# Designing a minibinder for a Sphingomonas DUF3168 protein

The target is a DUF3168 domain-containing protein from Sphingomonas.

Target sequence: MTVVGTGGGTGAVRAAVLARLRAQVAVTRVFEGAAAKGTVPFLTLREWSAGDWGTKDRAGRELRIGVAVRDEGESGARAVALAAEAEAALLSLPSVSGWRVVTAVPVRNVLLNEGQTGRGTARWVVLVDVRVRIMEEA

Starting binder sequence: GYSFEYYISDDGYYKLKVYDKDGNLIASLSANKEEFDESVIELYAKEFKNNEEMIEELKEFLAQ

Co-folded model of the target and the binder:
Amino acid sequence: MTVVGTGGGTGAVRAAVLARLRAQVAVTRVFEGAAAKGTVPFLTLREWSAGDWGTKDRAGRELRIGVAVRDEGESGARAVALAAEAEAALLSLPSVSGWRVVTAVPVRNVLLNEGQTGRGTARWVVLVDVRVRIMEEA
Amino acid sequence: GYSFEYYISDDGYYKLKVYDKDGNLIASLSANKEEFDESVIELYAKEFKNNEEMIEELKEFLAQ
């Protein structure tokens, strides 16, 4: 059964993405969704959407995957390096659970200073978005 | 003040880097044309709230 529109049928892919980020990015923690507080550096999976991408005979999905790496320090260099690890992990996502990864491309990478902590240390975020196209294998 | 580098890469990615007076990278962007929008401008406007000339230059660059 193929589900169209709202990310249906890709839950196993989402779980594999989280596991991969936890294994490959040297952050203290990977959070799902809106929980954005924790010991820095940390990573949040902040966006997951899936749209129909399939061809005439094969189900396919186009995923928009967005993560944020957050850090504190005199520069954003550690956040940038960790975000590069996250981006690499997403761009090399293996096939999983009946879905073949067809393409993965970077979409957006944004570094921002988000003000300071109460002790005056700068806060940094790197937002990484990728687009991944997957196709049903069988 | 601030300095920045910007250009559009041959494969269509908008590139921007912003440096402080000491040469430290404090903001950057790499995005394809389809993904630069008001949200990117809002993020940068939030970071450079009291630097109106820089925000306007960024808006003009991102509108290309």
């Amino acid at each position: 059964m193929t589900v169209v529109g709202t990310g249906g049928g890709t839950g196993a892919v989402r779980a594999a993405v989280l596991a991969r980020l936890r294994a490959q990015v040297a952050v203290t923690r990977v959070f799902e969704g809106a929980a954005a507080k924790g010991t820095v550096p940390f990573l949040t999976l902040r966006e997951w959407s899936a749209g129909d991408w399939g061809t005439k005979d094969r189900a396919g999905r186009e995923l928009r995957i967005g993560v944020a790496v957050r850090d504190e320090g005199e520069s954003g260099a550690r956040a940038v390096a960790l975000a590069a690890e996250a981006e690499a992990a997403l761009l090399s996502l293996p096939s999983v659970s009946g879905w073949r990864v067809v393409t993965a491309v970077p979409v957006r990478n944004v570094l921002l200073n988000e003000g300071q902590t109460g002790r005056g240390t700068a806060r940094w975020v790197v937002l990484v978005d990728v687009r991944v196209r997957i196709m049903e294998e069988a | 003040g601030y300095s920045f580098e910007y250009y559009i890469s041959d494969d269509g990615y908008y590139k921007l880097k912003v440096y402080d007076k000491d040469g430290n990278l404090i903001a950057s962007l790499s995005a394809n044309k389809e993904e630069f929008d008001e949200s990117v401008i809002e993020l940068y406007a939030k970071e450079f709230k009291n630097n109106e000339e820089m925000i306007e230059e960024l808006k003009e660059f991102l509108a290309q």

All structures and binding effects described here are model predictions, and experiments might show something different.

## 1. Ser28 to Val

Replacing Ser28 with Val in the binder's third strand leaves predicted binding essentially unchanged. Valine suits a β-strand, but neither the starting design nor this variant finds a reliable position on the target, so there are no contacts to compare. The starting design stays.

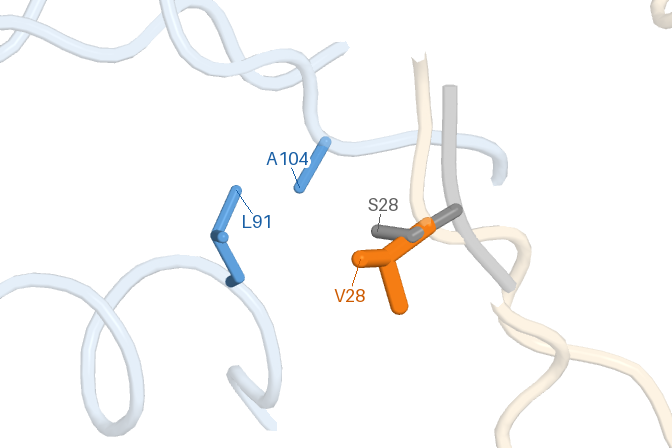
Ser28 to Val near target Leu91 and Ala104, with the old binder overlaid on the new pose, the old side chain gray, the new one orange and target residues blue. Each close-up shows one of several predicted models, with close polar atoms joined by dashes; the discussion ignores those that don't recur across predictions.

## 2. Asn32 to Leu

Changing Asn32 to Leu, in the loop after the third strand, gives a better predicted binder. The design now settles against a strand of the target, where Leu32 forms a backbone hydrogen bond with Val107 and packs against it. Asparagine has the same backbone groups, so the likely advantage is a nonpolar side chain that can cover the target's valine. Leu32 is carried forward.

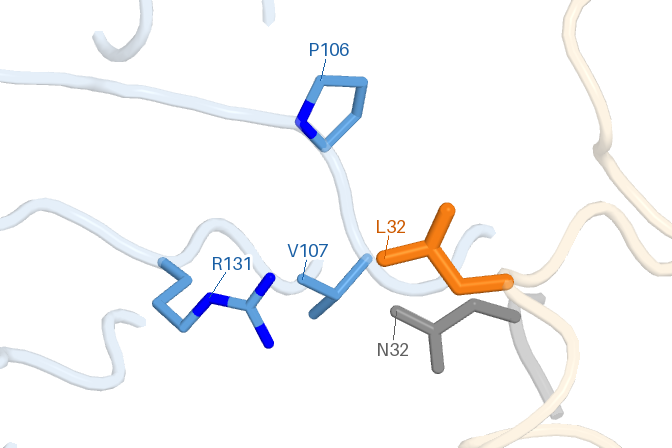
Asn32 to Leu, with target Pro106, Val107 and Arg131.

## 3. Ala27 to Phe, Glu34 to Asp and Tyr44 to Phe

This variant combines Ala27 to Phe in the third strand with Glu34 to Asp and Tyr44 to Phe in the first helix. It comes out far behind the best design so far in the prediction.

Before the replacements, Ala27 grazes target Leu111, Glu34 forms a salt bridge with target Arg131, and Tyr44 rests on target Val110 and Leu112. Afterward, the binder cannot be placed with confidence. Added bulk, a shorter acid or a missing hydroxyl could each contribute, and their effects cannot be separated here.

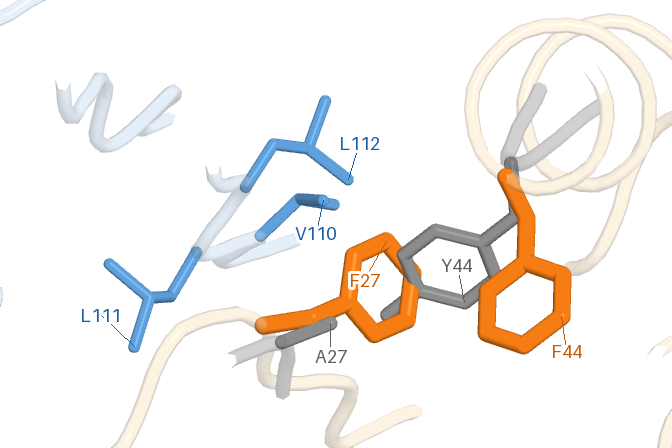
Ala27 to Phe and Tyr44 to Phe, overlaid on the earlier pose, with target Val110, Leu111 and Leu112.

## 4. Ala27 to Leu

Ala27 to Leu on its own is computed to be strongly unfavorable. The alanine's light contact with target Leu111 might look like room for more hydrophobic packing, yet the leucine variant has no well-defined binding mode. Both larger residues tried here accompany that result, which suggests limited space, either at the interface or within the binder's fold. Ala27 stays.

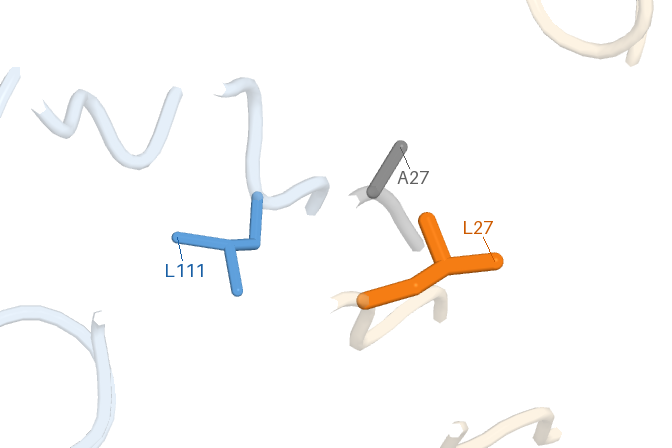
Ala27 to Leu beside target Leu111.

## 5. Ile26 to Val

With Ile26 shortened to Val in the third strand, predicted binding is improved. Either residue makes a backbone hydrogen bond with target Asn113, and valine keeps the branched shape that favors strands.

The differences lie elsewhere. Binder Glu35 gains a backbone hydrogen bond to target Arg108, while binder Leu29 and Leu43 lose their packing on target Val110, and binder Phe48 leaves target Leu112. The binder may seat itself a little differently, but these contacts do not clearly explain the gain. Val26 is kept.

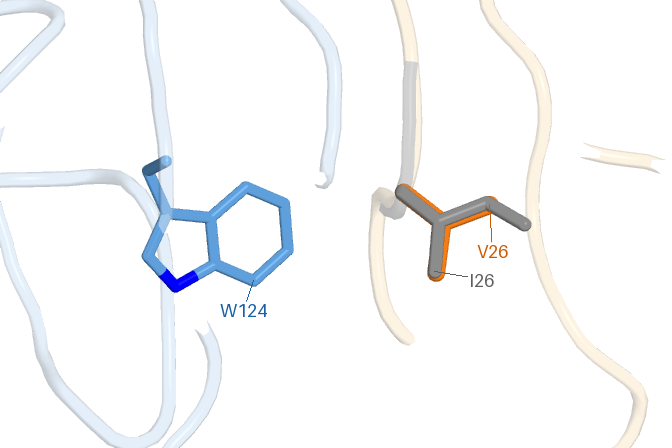
Ile26 to Val near target Trp124.

## 6. Tyr13 to Phe, Ser28 to Val and Glu47 to Trp

Together, Tyr13 to Phe in the second strand, Ser28 to Val in the third and Glu47 to Trp in the first helix make a much poorer predicted binder.

In the best design so far, Tyr13 packs against target Pro106 and hydrogen bonds to its backbone, Ser28 pairs with the backbone of target Leu111, and Glu47 lies against target Glu114. The variant has no dependable docked position. All three replacements remove polar groups, but none can be singled out as the cause, and the set is dropped.

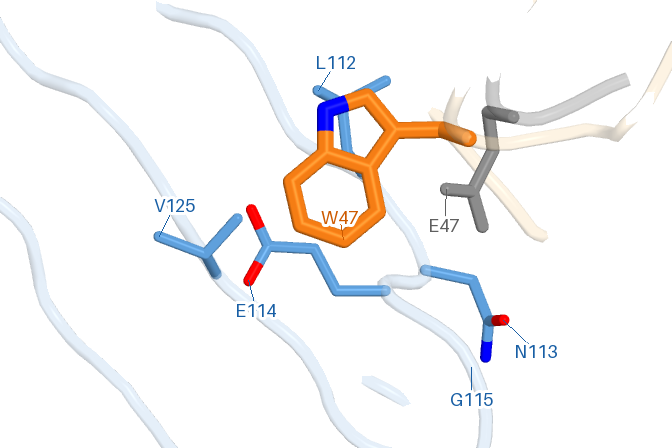
Glu47 to Trp, overlaid on the earlier pose, with target Leu112, Asn113 and Glu114.

## 7. Ile41 to Arg, Glu42 to Leu and Glu47 to Trp

A variant with Ile41 to Arg, Glu42 to Leu and Glu47 to Trp, all in the first helix, is predicted to bind more tightly.

Position 41 has no lasting contact with the target before or after. Leu42 brushes target Arg108 and Leu127, where the glutamate had no consistent partner. Trp47 gives up the old packing on target Glu114 and hydrogen bonds to the backbone of target Asn113. Binder Lys46 now packs against Glu114 and forms a salt bridge with it. Meanwhile, binder Glu35 loses its hydrogen bond and packing with target Arg108, and binder Tyr44 comes off target Leu112.

Removing an acid next to the target's Glu114 plausibly relieves repulsion, although no single replacement can be credited. All three are carried forward.

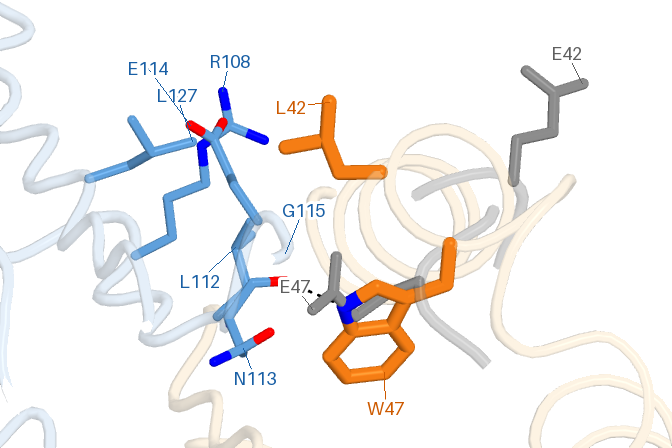
Glu47 to Trp and Glu42 to Leu, with target Arg108, Asn113, Glu114 and Leu127.

## 8. Ser30 to His

Predicted binding is reduced when Ser30, in the third strand, becomes His. The backbone hydrogen bond with target Asn109 remains, and the ring adds no contact. Farther along the interface, binder Lys46 loses both its packing and its salt bridge with target Glu114. The bulkier side chain may be shifting the binder slightly.

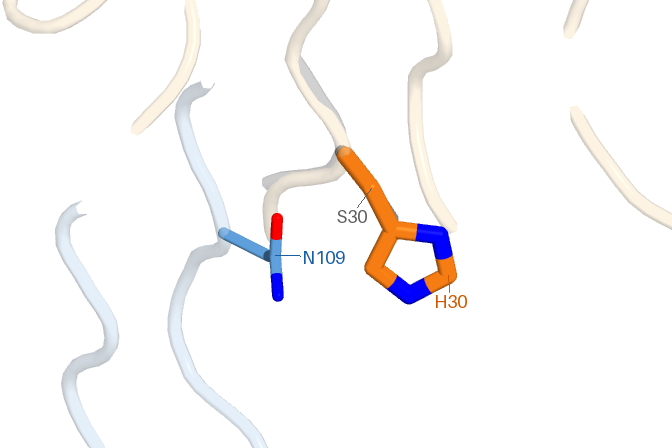
Ser30 to His beside target Asn109.

## 9. Ser30 to Gln

Ser30 to Gln also comes out behind in the prediction. Glutamine is more flexible than histidine, but the pattern repeats: backbone pairing with target Asn109 persists, while binder Lys46 loses the same interactions with target Glu114. The longer polar side chain finds no new partner to compensate.

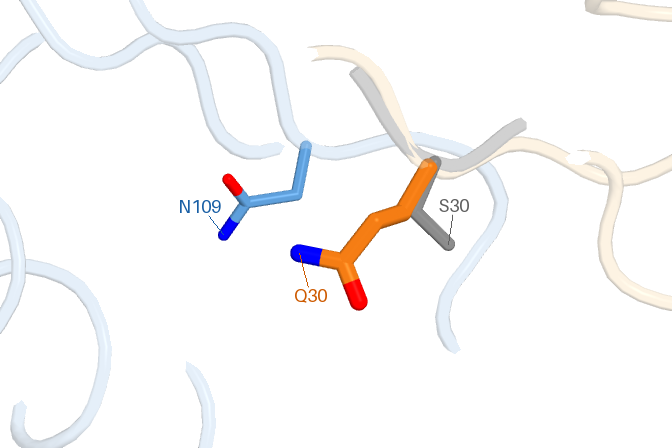
Ser30 to Gln beside target Asn109.

## 10. Ser30 to Asn

The shorter amide, Ser30 to Asn, yields a poorer predicted binder as well. It keeps the backbone bond to target Asn109, and binder Lys46 loses only its packing on target Glu114, so a broken salt bridge cannot explain all three results. Each replacement is larger than serine, suggesting that a small residue fits best here. Ser30 stays.

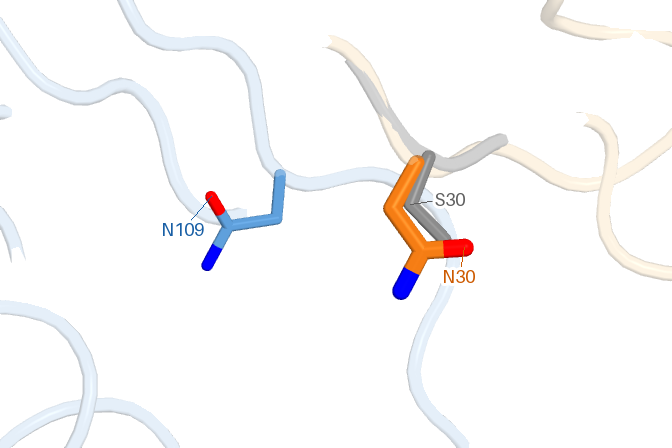
Ser30 to Asn beside target Asn109.

## 11. Glu35 to Thr

Replacing Glu35 with Thr in the first helix greatly reduces predicted binding. The glutamate forms a salt bridge with target Arg64 and packs on target Val107. Threonine keeps the packing but, being short and uncharged, cannot make the bridge. Binder Lys46 also stops packing on target Glu114. The lost charge pair is the likeliest cause, and threonine's weaker preference for helices may add to it.

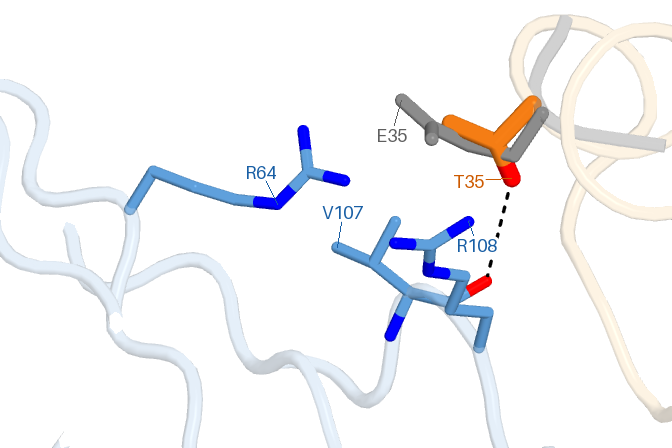
Glu35 to Thr, with target Arg64, Val107 and Arg108.

## 12. Glu35 to Lys

The charge reversal Glu35 to Lys is predicted to bind much more weakly. The binder adopts a different pose, in which Lys35 hydrogen bonds to the backbone of target Glu74 and lies against target Asn113 and Trp124. In the original pose, its positive charge would face target Arg64, which probably disfavors that arrangement. The new contacts do not make up for it, and Glu35 stays.

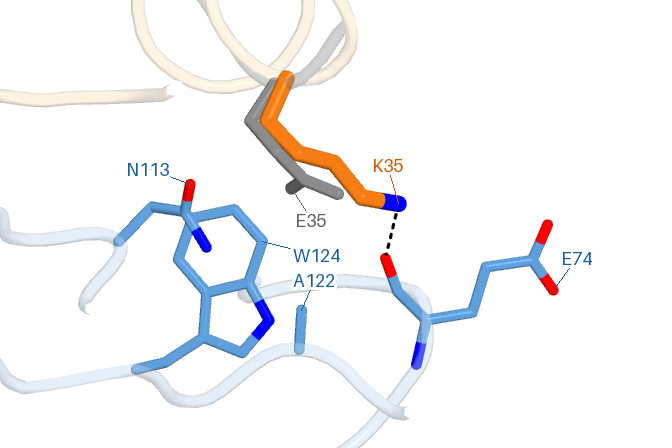
Glu35 to Lys, with the old binder overlaid on the new pose and target Glu74, Asn113 and Trp124.

## 13. Tyr13 to Trp, Glu35 to Gln and Glu38 to Tyr

Combining Tyr13 to Trp in the second strand with Glu35 to Gln and Glu38 to Tyr in the first helix is computed to be highly unfavorable. The original residues contact target Pro106, target Arg64 and Val107, and, lightly, target Arg108, respectively. The variant's placement is uncertain altogether. Losing acids near these arginines would fit the earlier results at position 35, but the new aromatic bulk could also be responsible.

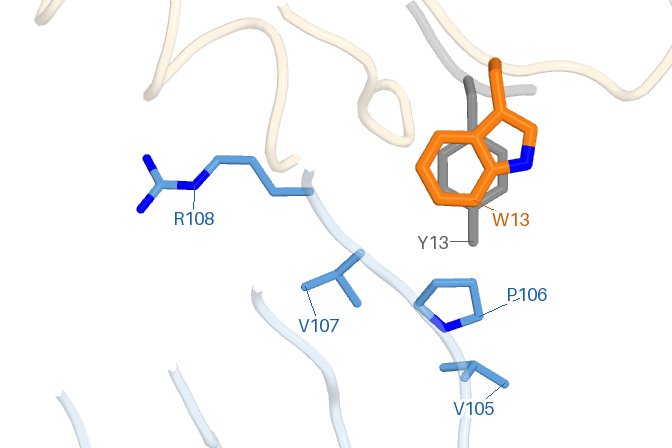
Tyr13 to Trp, with target Val105, Pro106, Val107 and Arg108.

## 14. Ala31 to Met

Ala31 to Met, in the third strand, falls far behind in the prediction. Both residues pack on target Arg108. With methionine, binder Ser28 gains packing on target Leu111, and binder Lys46 trades its salt bridge with target Glu114 for a hydrogen bond to the backbone of target Asn113. The longer side chain may push the binder out of its preferred seating, though the contacts do not account for so large a drop. Ala31 stays.

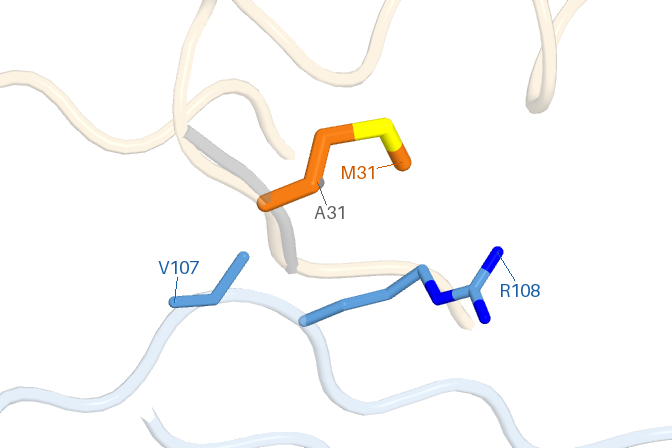
Ala31 to Met, with target Val107 and Arg108.

## 15. Ser28 to Val

Made in the best design so far, Ser28 to Val comes out ahead in the prediction. Valine retains the backbone hydrogen bond with target Leu111 and adds packing against it, pairing one hydrophobic residue with another. Binder Trp47 gains a hydrogen bond to target Glu114 and packing on target Leu127. Binder Leu25, Leu43 and Lys46 lose packing on target Leu111, Leu112 and Glu114, respectively.

The same replacement makes no difference in variant 1 and belongs to the unfavorable combination in variant 6. Its benefit seems to depend on the rest of the binder holding the strand against the target. Val28 is kept.

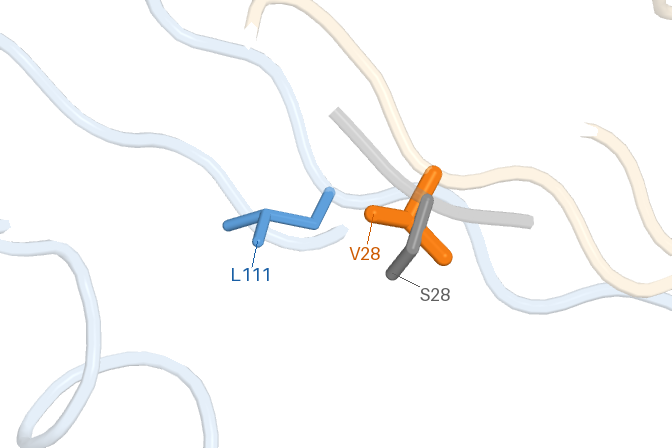
Ser28 to Val beside target Leu111.

## 16. Glu35 to Asp

Shortening Glu35 to Asp lowers predicted binding, though less than threonine or lysine does. Aspartate preserves the salt bridge with target Arg64 and the packing on target Val107. However, binder Glu34 loses its salt bridge with target Arg131, and binder Trp47 loses its hydrogen bond to target Glu114. The shorter acid may reach Arg64 only by pulling the helix out of place, so length appears to matter along with charge. Glu35 stays.

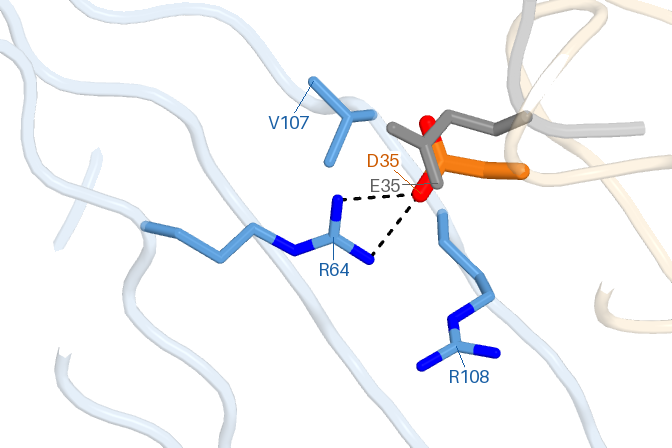
Glu35 to Asp, with target Arg64, Val107 and Arg108.

## 17. Tyr13 to Phe, Val26 to Leu and Glu52 to Pro

With Tyr13 to Phe, Val26 to Leu and, in the second helix, Glu52 to Pro, predicted binding is about the same. Phe13 still packs on target Pro106 but lacks the hydroxyl for a hydrogen bond to its backbone. Leu26 maintains the backbone pairing with target Asn113, and position 52 makes no sustained target contact in either form.

The tyrosine's hydrogen bond thus looks dispensable in this setting, although opposing effects could be canceling. The best design so far is unchanged.

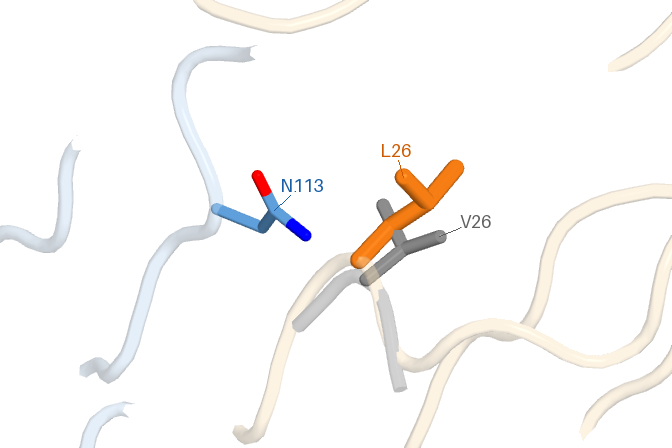
Val26 to Leu beside target Asn113.

## 18. Tyr13 to Leu, Leu25 to His and Leu42 to Val

A variant carrying Tyr13 to Leu, Leu25 to His in the loop before the third strand, and Leu42 to Val is a far poorer predicted binder, and it has no convincing pose.

Beforehand, Tyr13 packs and hydrogen bonds at target Pro106, Leu25 just reaches target Leu111, Asn113 and Trp124, and Leu42 skims target Arg108. Losing the tyrosine's ring, adding polarity near hydrophobic residues or putting valine in a helix might each be costly. The contacts cannot distinguish these possibilities, and none of the three is kept.

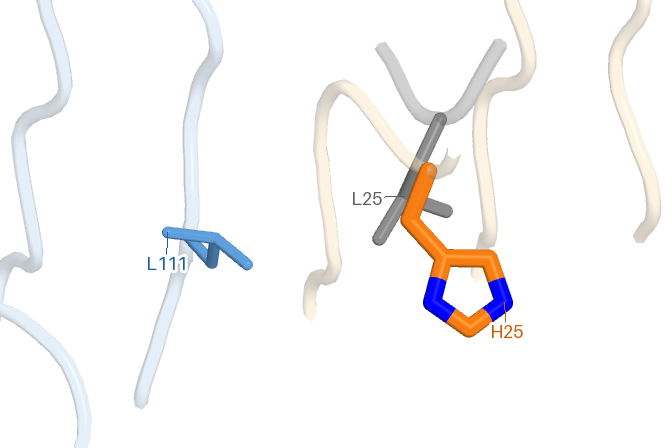
Leu25 to His, overlaid on the earlier pose, beside target Leu111.

## What the target wants from a binder

The best design overall is variant 15, which carries Ile26 to Val, Ser28 to Val, Asn32 to Leu, Ile41 to Arg, Glu42 to Leu and Glu47 to Trp. It is a far better predicted binder than the starting design, and its interface is modelled with confidence.

Final binder sequence: GYSFEYYISDDGYYKLKVYDKDGNLVAVLSALKEEFDESVRLLYAKWFKNNEEMIEELKEFLAQ

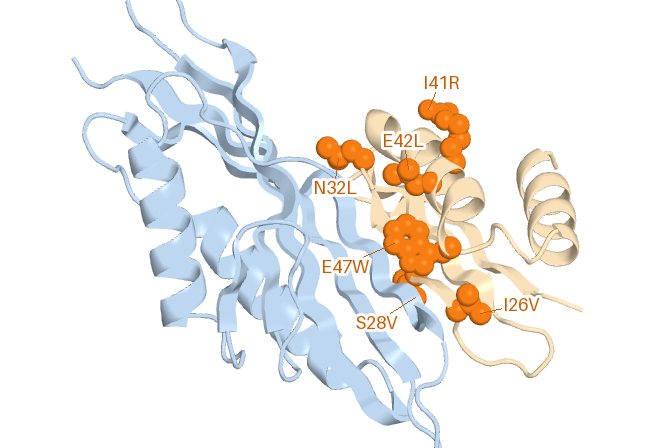
The final complex, with the target pale blue, the binder pale orange and the side chains that differ from the start as orange spheres.

The predictions favor a binder that lays a strand alongside the target's strand. Binder Val26, Val28, Ser30 and Leu32 make backbone hydrogen bonds with target Asn113, Leu111, Asn109 and Val107, respectively. Nonpolar side chains are favored at 28 and 32, where they cover Leu111 and Val107, and valine is preferred over isoleucine at 26. Positions 27, 30 and 31 appear to need small residues.

Around that strand, the predictions favor glutamate at binder position 35, with the charge and reach to meet target Arg64, while binder Glu34 pairs with target Arg131. Binder Leu29 and Ala31 pack on target Arg108, and binder Ser39 hydrogen bonds to it. Binder Trp47 covers target Leu112 and Leu127 and hydrogen bonds to target Glu114, and a tyrosine or phenylalanine ring at binder position 13 rests on target Pro106. The individual value of these two aromatic positions is less certain, because they change only in combinations.

The replacements to avoid, according to the predictions, are those that add bulk at binder positions 27, 30 or 31 and those that shorten, neutralize or reverse the acid at position 35.